# Designing a minibinder against an archaeal CBS domain protein

A tryptophan, the only one in the target sequence, sits on a helix at the site examined here, about one turn from an arginine. The target is a CBS domain-containing protein from Archaea, and the binder is a 73-residue minibinder.

Target sequence: MKKIKDVMVTDVVTFKRSDPIHYVAWALREKRISGAPIVEDGKVVGVVSERDIMRLIEEHDIKVNLLFPSPFDVIELPLKIKHELDEMVTLIKETAATAVESIMTEKAITVSKDETVAEAARIMGEHRINRLPVVDKDSKLLGLITRGDVIGTLI

Starting binder: MKKKRFKFLIKILKILKKALKFKKEENKKDSKSEEEAIEIAEYVIDKLENNPGEINPFDTFSLIYELVEVLLQ

Predicted structure:
Amino acid sequence: MKKIKDVMVTDVVTFKRSDPIHYVAWALREKRISGAPIVEDGKVVGVVSERDIMRLIEEHDIKVNLLFPSPFDVIELPLKIKHELDEMVTLIKETAATAVESIMTEKAITVSKDETVAEAARIMGEHRINRLPVVDKDSKLLGLITRGDVIGTLI
Amino acid sequence: MKKKRFKFLIKILKILKKALKFKKEENKKDSKSEEEAIEIAEYVIDKLENNPGEINPFDTFSLIYELVEVLLQ
């Protein structure tokens, strides 16, 4: 049975608690990855994923619809539209500048390097997640195993 | 039946595009940033409306932030 340490990635993209959400979203896009560990002093304190960002976008849909309930609100009187626009712009800017810790999953599911790839696959399926931080006994980040890494080991 | 979850992103982009057009008219001599932002917004709106599988929603979120930055200077 292959062990996680034999297939894990050790050069792992990570973020700090304080990284702004817009930076995290940009970096995930640039590196074409769907999530990454959040690390503080080498320890995994959470994970951020596409799911967390999608949840944030959906939350803002409700707020924007309260500001602009009709498609024609944008073409109404300039003063009214300017006020609602300023509120939407402020909401977007404040949210995008917010620290990623505000949306991260704090209780990240992790694995040990000495566990099997089969166990990693089982955890991914059970929790419907595509990546697992690999940590030591002190929660220090050692690597990352993804669903793609698991698929690549099939014989 | 098509998923309609991109409607909120399209709505945001259309509102930002309108705001950028208004700002462009205020800055007639130096409006290149607004013109480029409007063109990008139009491109993404078209893709989300007609070929949504060609645009990653996270690219759209990153773009919205960039459009807000152009709008604010």

All structures and binding effects here are model predictions, not experimental findings. Each step edits the binder and is compared with the baseline, the best design up to that point. The starting design has no reliably predicted pose on the target.

## Step 1: F6->D, L72->E

If F6->D and L72->E are applied, predicted binding goes up sharply. The binder now takes a defined pose, with E72, in its third helix, lying against target V89 and K93 and forming a salt bridge with the lysine. D6, in the first helix, has no lasting target contact. The charge pair is a plausible cause, but neither edit is tested alone. Both enter the baseline.

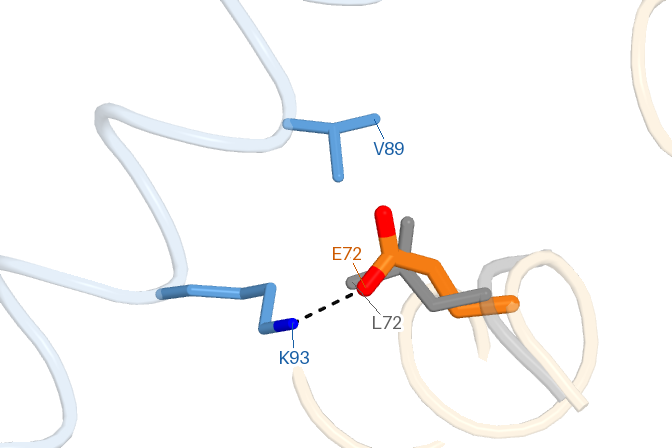
L72->E beside target V89 and K93, with the old side chain gray, the new one orange and target residues blue. In every panel, a dashed line is a polar contact in that particular model; only those that persist from model to model count as bonds in the text.

## Step 2: F22->V, V68->N, E72->D

Modelled next are F22->V, V68->N and E72->D. Verdict: a large predicted loss. No reliable pose remains. Binder V68 rests on target I92 and K93 in the baseline, a spot that may suit a polar asparagine poorly, and the shorter D72 may struggle to reach target K93. Binder F22 has no stable target contact to lose. The baseline stands.

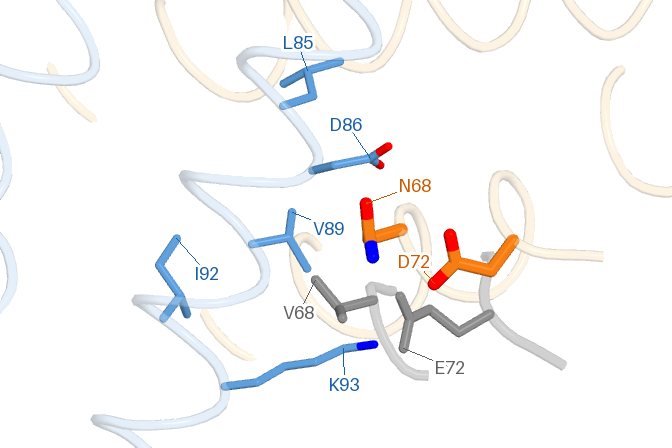
V68->N and E72->D near target V89, I92 and K93.

## Step 3: F8->Y, N56->S, Y65->L

Under F8->Y, N56->S and Y65->L, predicted binding is worse. In the first helix, binder F8 touches target I57, H60, D61 and V64, whereas Y8 keeps only D61. The loop serine loses contact with target E50, and L65 keeps target A96 but not H22. A new salt bridge from binder D59 to target R29 apparently cannot offset the thinner packing. The edits are dropped.

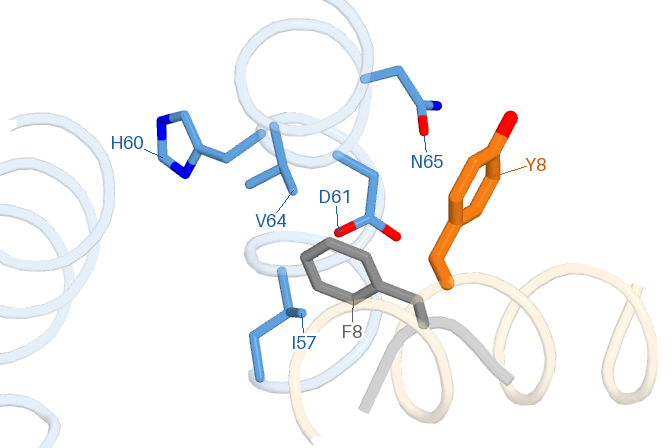
F8->Y near target I57, H60, D61 and V64.

## Step 4: D59->A, E66->D

With D59->A and E66->D applied, predicted binding goes up. Both third-helix positions keep their relationship with target R29: A59 lies against it, and D66 preserves the salt bridge. Binder F58 also picks up target V48. One acid seems sufficient for this arginine, though such small contact changes do not fully explain the gain. Both edits join the baseline.

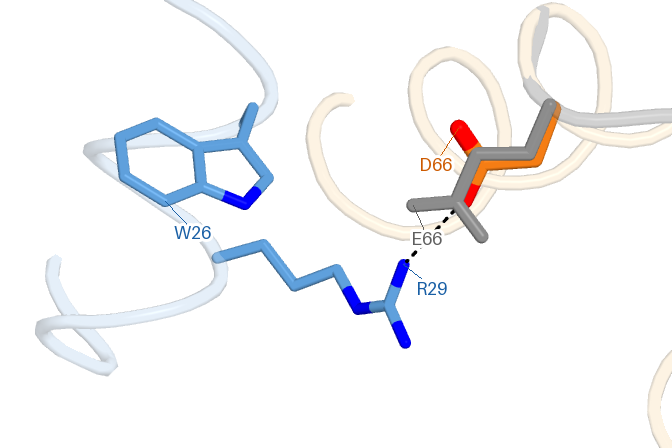
E66->D beside target W26 and R29.

## Step 5: K18->E, N56->T, F58->P

For K18->E, N56->T and F58->P, the verdict is a predicted loss. Binder F58, early in the third helix, fills a pocket formed by target A25, L28, S34, V48, S49, E50 and I53. Proline holds none of these contacts, and the pose shifts. E18 gives up the lysine's hydrogen bond to the target I75 backbone and its contact with L77, while T56 loses a marginal contact. The emptied pocket is a likely contributor. The baseline is unchanged.

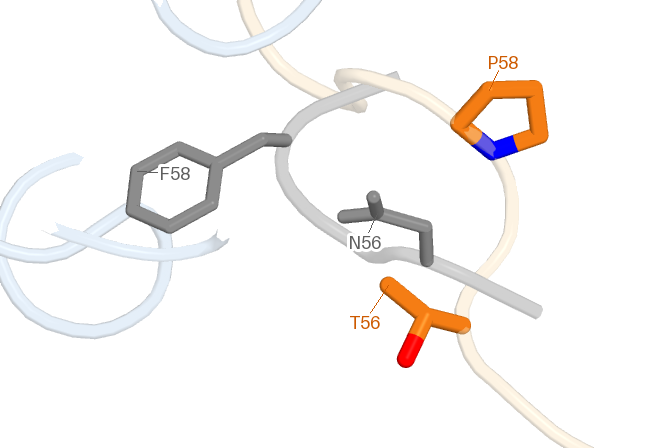
F58->P and N56->T, with the old binder laid onto the new pose and no target residue close enough to draw.

## Step 6: P57->R, F58->T, S62->F

Under P57->R, F58->T and S62->F, predicted binding is much worse. Binder P57 sits against target E50, I53 and M54, but arginine only grazes M54. T58 retains just target A25 from the pocket. F62 meets target W26 in place of A25 and R29, and the salt bridge from binder D66 to target R29 disappears. Reaching the tryptophan seems a poor trade for these losses, and the edits are discarded.

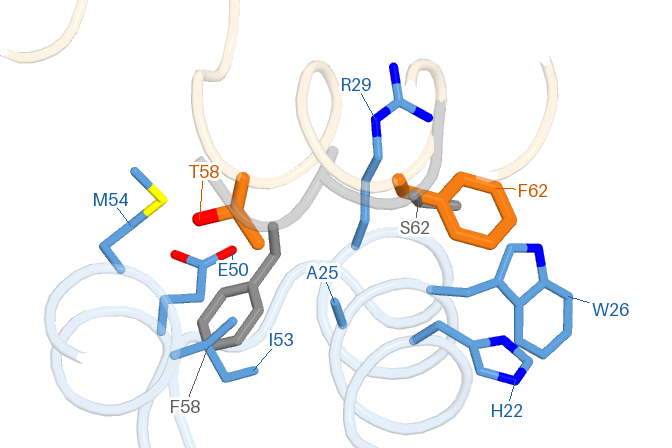
F58->T and S62->F near target A25, W26, R29 and I53.

## Step 7: K11->Y, P57->I

If K11->Y and P57->I are applied, predicted binding falls sharply. Tyrosine, in the first helix, touches target V64, F68 and P71 and keeps the hydrogen bond to the F68 backbone, but loses the lysine's bond to target N65. Binder I57 trades target M54 for I57, while its neighbor F58 loses target V48. The missing hydrogen bond or the disturbed pocket could be responsible. The baseline holds.

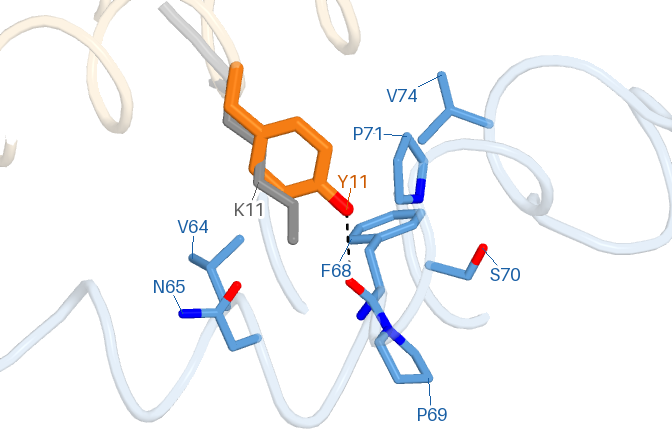
K11->Y near target V64, N65, F68 and P71.

## Step 8: N56->M, F61->A

Modelled together, N56->M and F61->A yield a predicted loss. Binder F61, in the third helix, covers target I21, T95 and A96. With alanine there the pose shifts, and the residue lies against target I53 and M54, its backbone hydrogen-bonded to E50. M56 makes no lasting contact, and binder R5 ends up near the like charge of target R51. The ring probably helps hold the binder in register. Neither edit is kept.

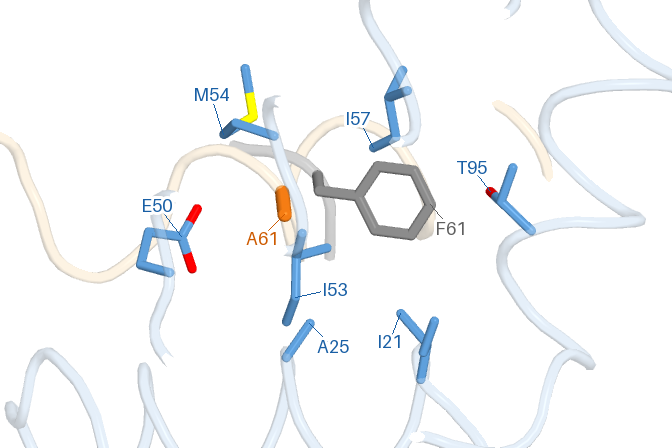
F61->A near target I21, E50, I53, M54 and T95.

## Step 9: I15->Y, L16->V, A19->I

Under I15->Y, L16->V and A19->I, predicted binding is far worse. The model cannot place the binder with confidence. In the baseline these first-helix residues meet a hydrophobic patch: I15 touches target F68, V74 and M88, L16 touches M88, and A19 touches L85. All three replacements change the shape of that face, and the two larger ones may crowd it. The baseline stays.

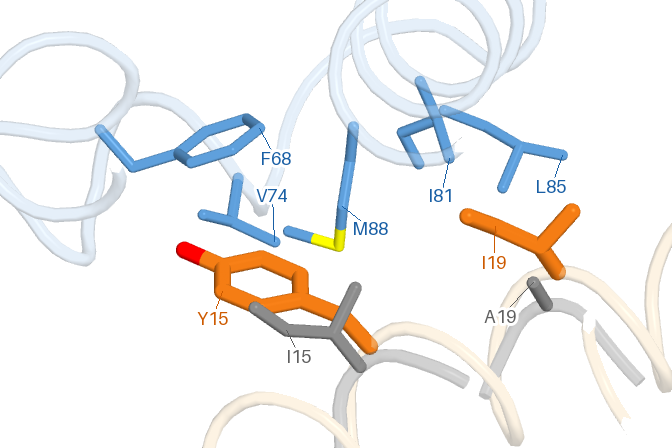
I15->Y and A19->I near target F68, V74, L85 and M88.

## Step 10: K14->I, P57->E

If K14->I and P57->E are applied, predicted binding goes down. Binder E57 keeps target M54, loses I53 and brings a negative charge close to target E50, so repulsion is a reasonable suspect. I14 loses only a glancing contact with target V74, though binder K18 also loses its bond to the target I75 backbone. The edits are set aside.

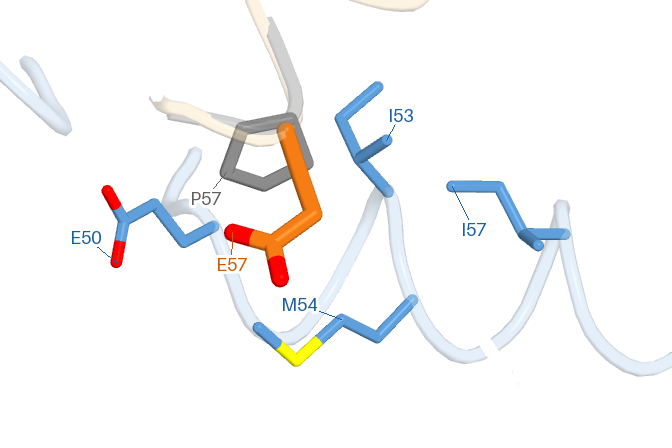
P57->E near target E50, I53 and M54.

## Step 11: I15->S, L16->V, L71->V

For I15->S, L16->V and L71->V, the verdict is a large predicted loss. No dependable pose is found. Serine removes most of the hydrophobic bulk facing target F68, V74 and M88, and V16 shortens another side chain facing M88. Binder L71 only brushes target V89 in the baseline. Underfilling the patch may be the trouble, although V16 is shared with step 9 and could contribute to both results. The baseline remains.

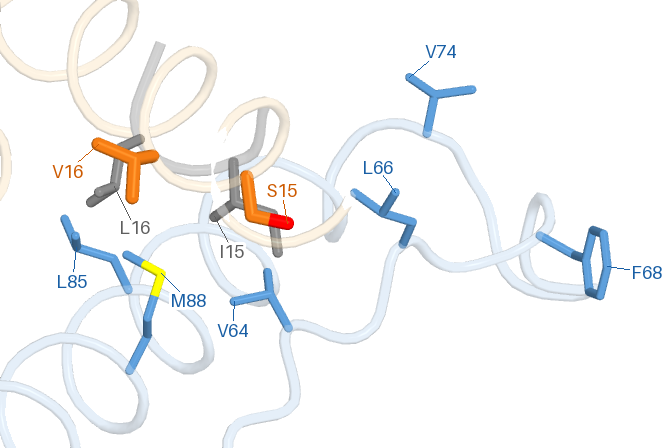
I15->S and L16->V near target F68, V74, L85 and M88.

## Step 12: F8->H, L16->I, Y65->L

Under F8->H, L16->I and Y65->L, predicted binding is better. Binder H8 lies against target E58 and D61 and hydrogen-bonds to D61. A small polar ring plausibly suits this acidic spot better than phenylalanine or the tyrosine of step 3. I16 only skims target M88, L65 retains target H22 and A96, and binder L9 gains target M54. Since L65 also appears in the loss at step 3, H8 is the more tempting explanation, but it is not isolated. All three enter the baseline.

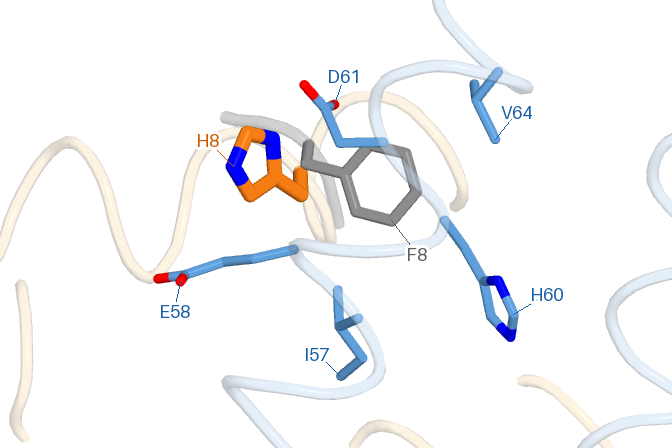
F8->H near target I57, E58 and D61.

## Step 13: K11->Y, F58->A, L63->D

With K11->Y, F58->A and L63->D applied, predicted binding drops steeply. Binder Y11 keeps only the hydrogen bond to the target F68 backbone, and A58 touches only target A25. D63 turns a packing contact with target R29 into a salt bridge, but binder R5 loses its own with target E50. The extra charge pair seems unable to make up for a vacated pocket and lost polar contacts. The edits are dropped.

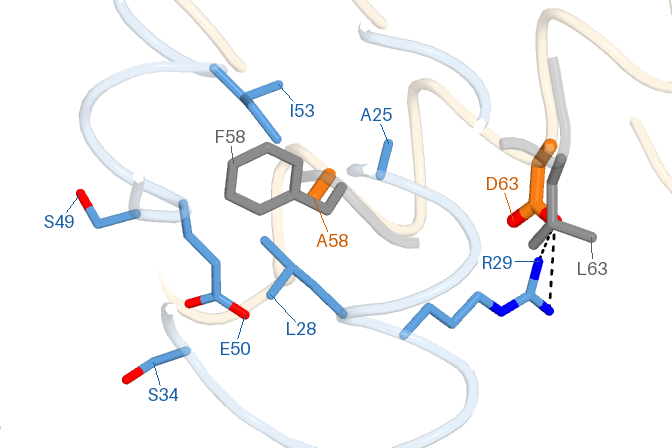
F58->A and L63->D near target A25, L28, R29 and I53.

## Step 14: F58->I, D66->Q

Modelled next are F58->I and D66->Q. Verdict: a large predicted loss. The binder no longer settles into a reliable pose. Isoleucine is hydrophobic but may lack the reach of a flat ring in the pocket by target L28 and I53, and neutral glutamine cannot form the salt bridge with target R29. The baseline stands.

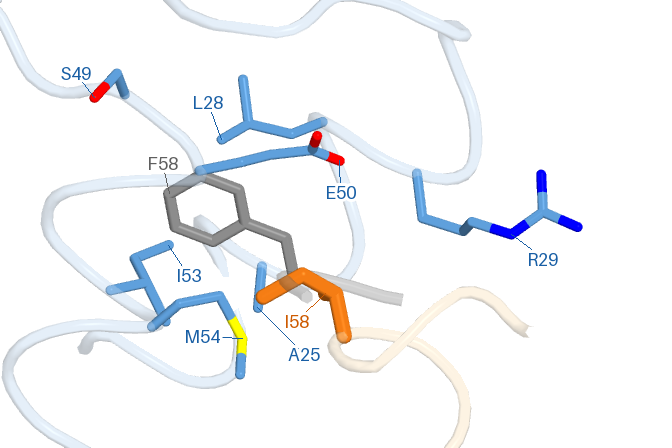
F58->I near target A25, L28, S49 and I53.

## Step 15: I15->G, F58->S, E72->D

Under I15->G, F58->S and E72->D, predicted binding is much worse. The pose becomes uncertain. Three contact points are cut back at once: binder position 15 against target F68 and M88, position 58 in the pocket, and position 72 against target V89 and K93. Glycine may also weaken the first helix, so blame cannot be apportioned. No edit is kept.

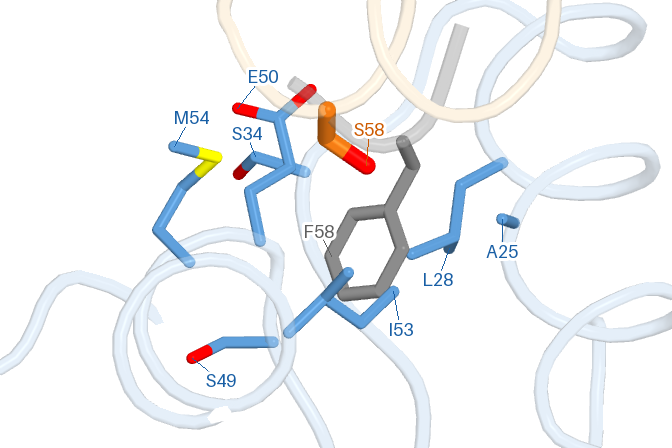
F58->S near target A25, L28, S34 and I53.

## Step 16: K11->Y, P57->I

If K11->Y and P57->I, the pair from step 7, are applied to the present baseline, predicted binding falls sharply. This time no trustworthy pose emerges. The edits replace the lysine bonded to target N65 and F68 and the proline resting on target E50, I53 and M54. The repeat argues against the pair without separating its members. The baseline holds.

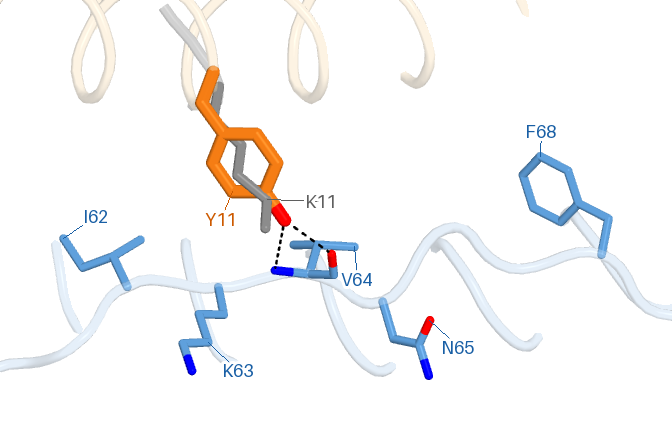
K11->Y near target V64, N65 and F68.

## Step 17: A19->V, S62->A, D66->E

For A19->V, S62->A and D66->E, the verdict is a large predicted loss. The model finds no secure placement. Binder A62 cannot make the serine hydroxyl's hydrogen bond to target R29, and V19 adds bulk against target L85. E66 pairs with target R29 before step 4, so it seems unlikely to explain the collapse alone. The edits are discarded.

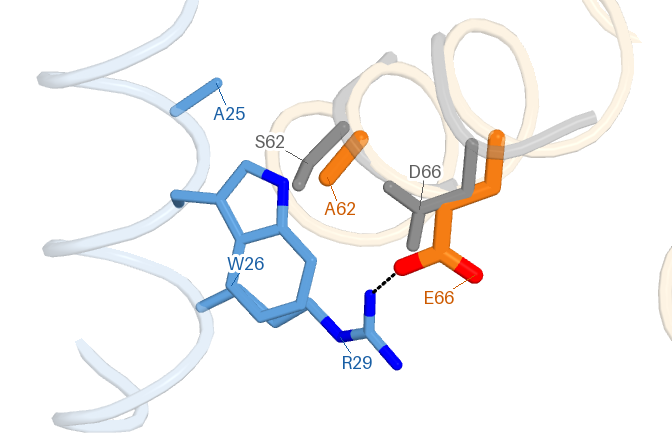
S62->A and D66->E near target A25, W26 and R29.

## What the predictions favor

The best design is that of step 12, carrying F6->D, F8->H, L16->I, D59->A, Y65->L, E66->D and L72->E. Its interface is confidently modelled, and its predicted binding is far better than that of the start.

Final binder: MKKKRDKHLIKILKIIKKALKFKKEENKKDSKSEEEAIEIAEYVIDKLENNPGEINPFATFSLILDLVEVLEQ

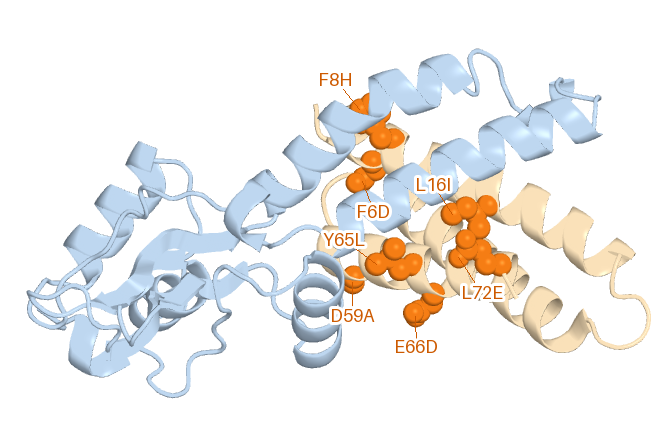
The final complex, with the target pale blue, the binder pale orange and side chains that differ from the start as orange spheres.

Every step combines edits, so preferences at single positions are inferences. In the binder's third helix, the predictions favor phenylalanine at 58, filling the pocket around target A25, L28, V48 and I53. Every design that replaces it fares worse. They also favor proline at 57 against target I53 and M54, phenylalanine at 61 against target I21, I92 and A96, and nonpolar residues at 64, 65 and 68 along target H22, V89, I92 and A96. Target R29 is best served by serine at binder position 62 and aspartate at 66, and target K93 by glutamate at 72.

In the first helix, the favored residues are arginine at 5 for target E50, histidine at 8 for target D61, and lysine at 11 for target N65 and the F68 backbone. Isoleucine at 15 and a small alanine at 19 fit the hydrophobic patch of target F68, L85 and M88.

The predictions argue against shrinking the binder's rings at 58 and 61, placing an acid at 57 beside target E50, shortening E72, putting tyrosine at 11, or markedly changing side-chain size at 15 and 19.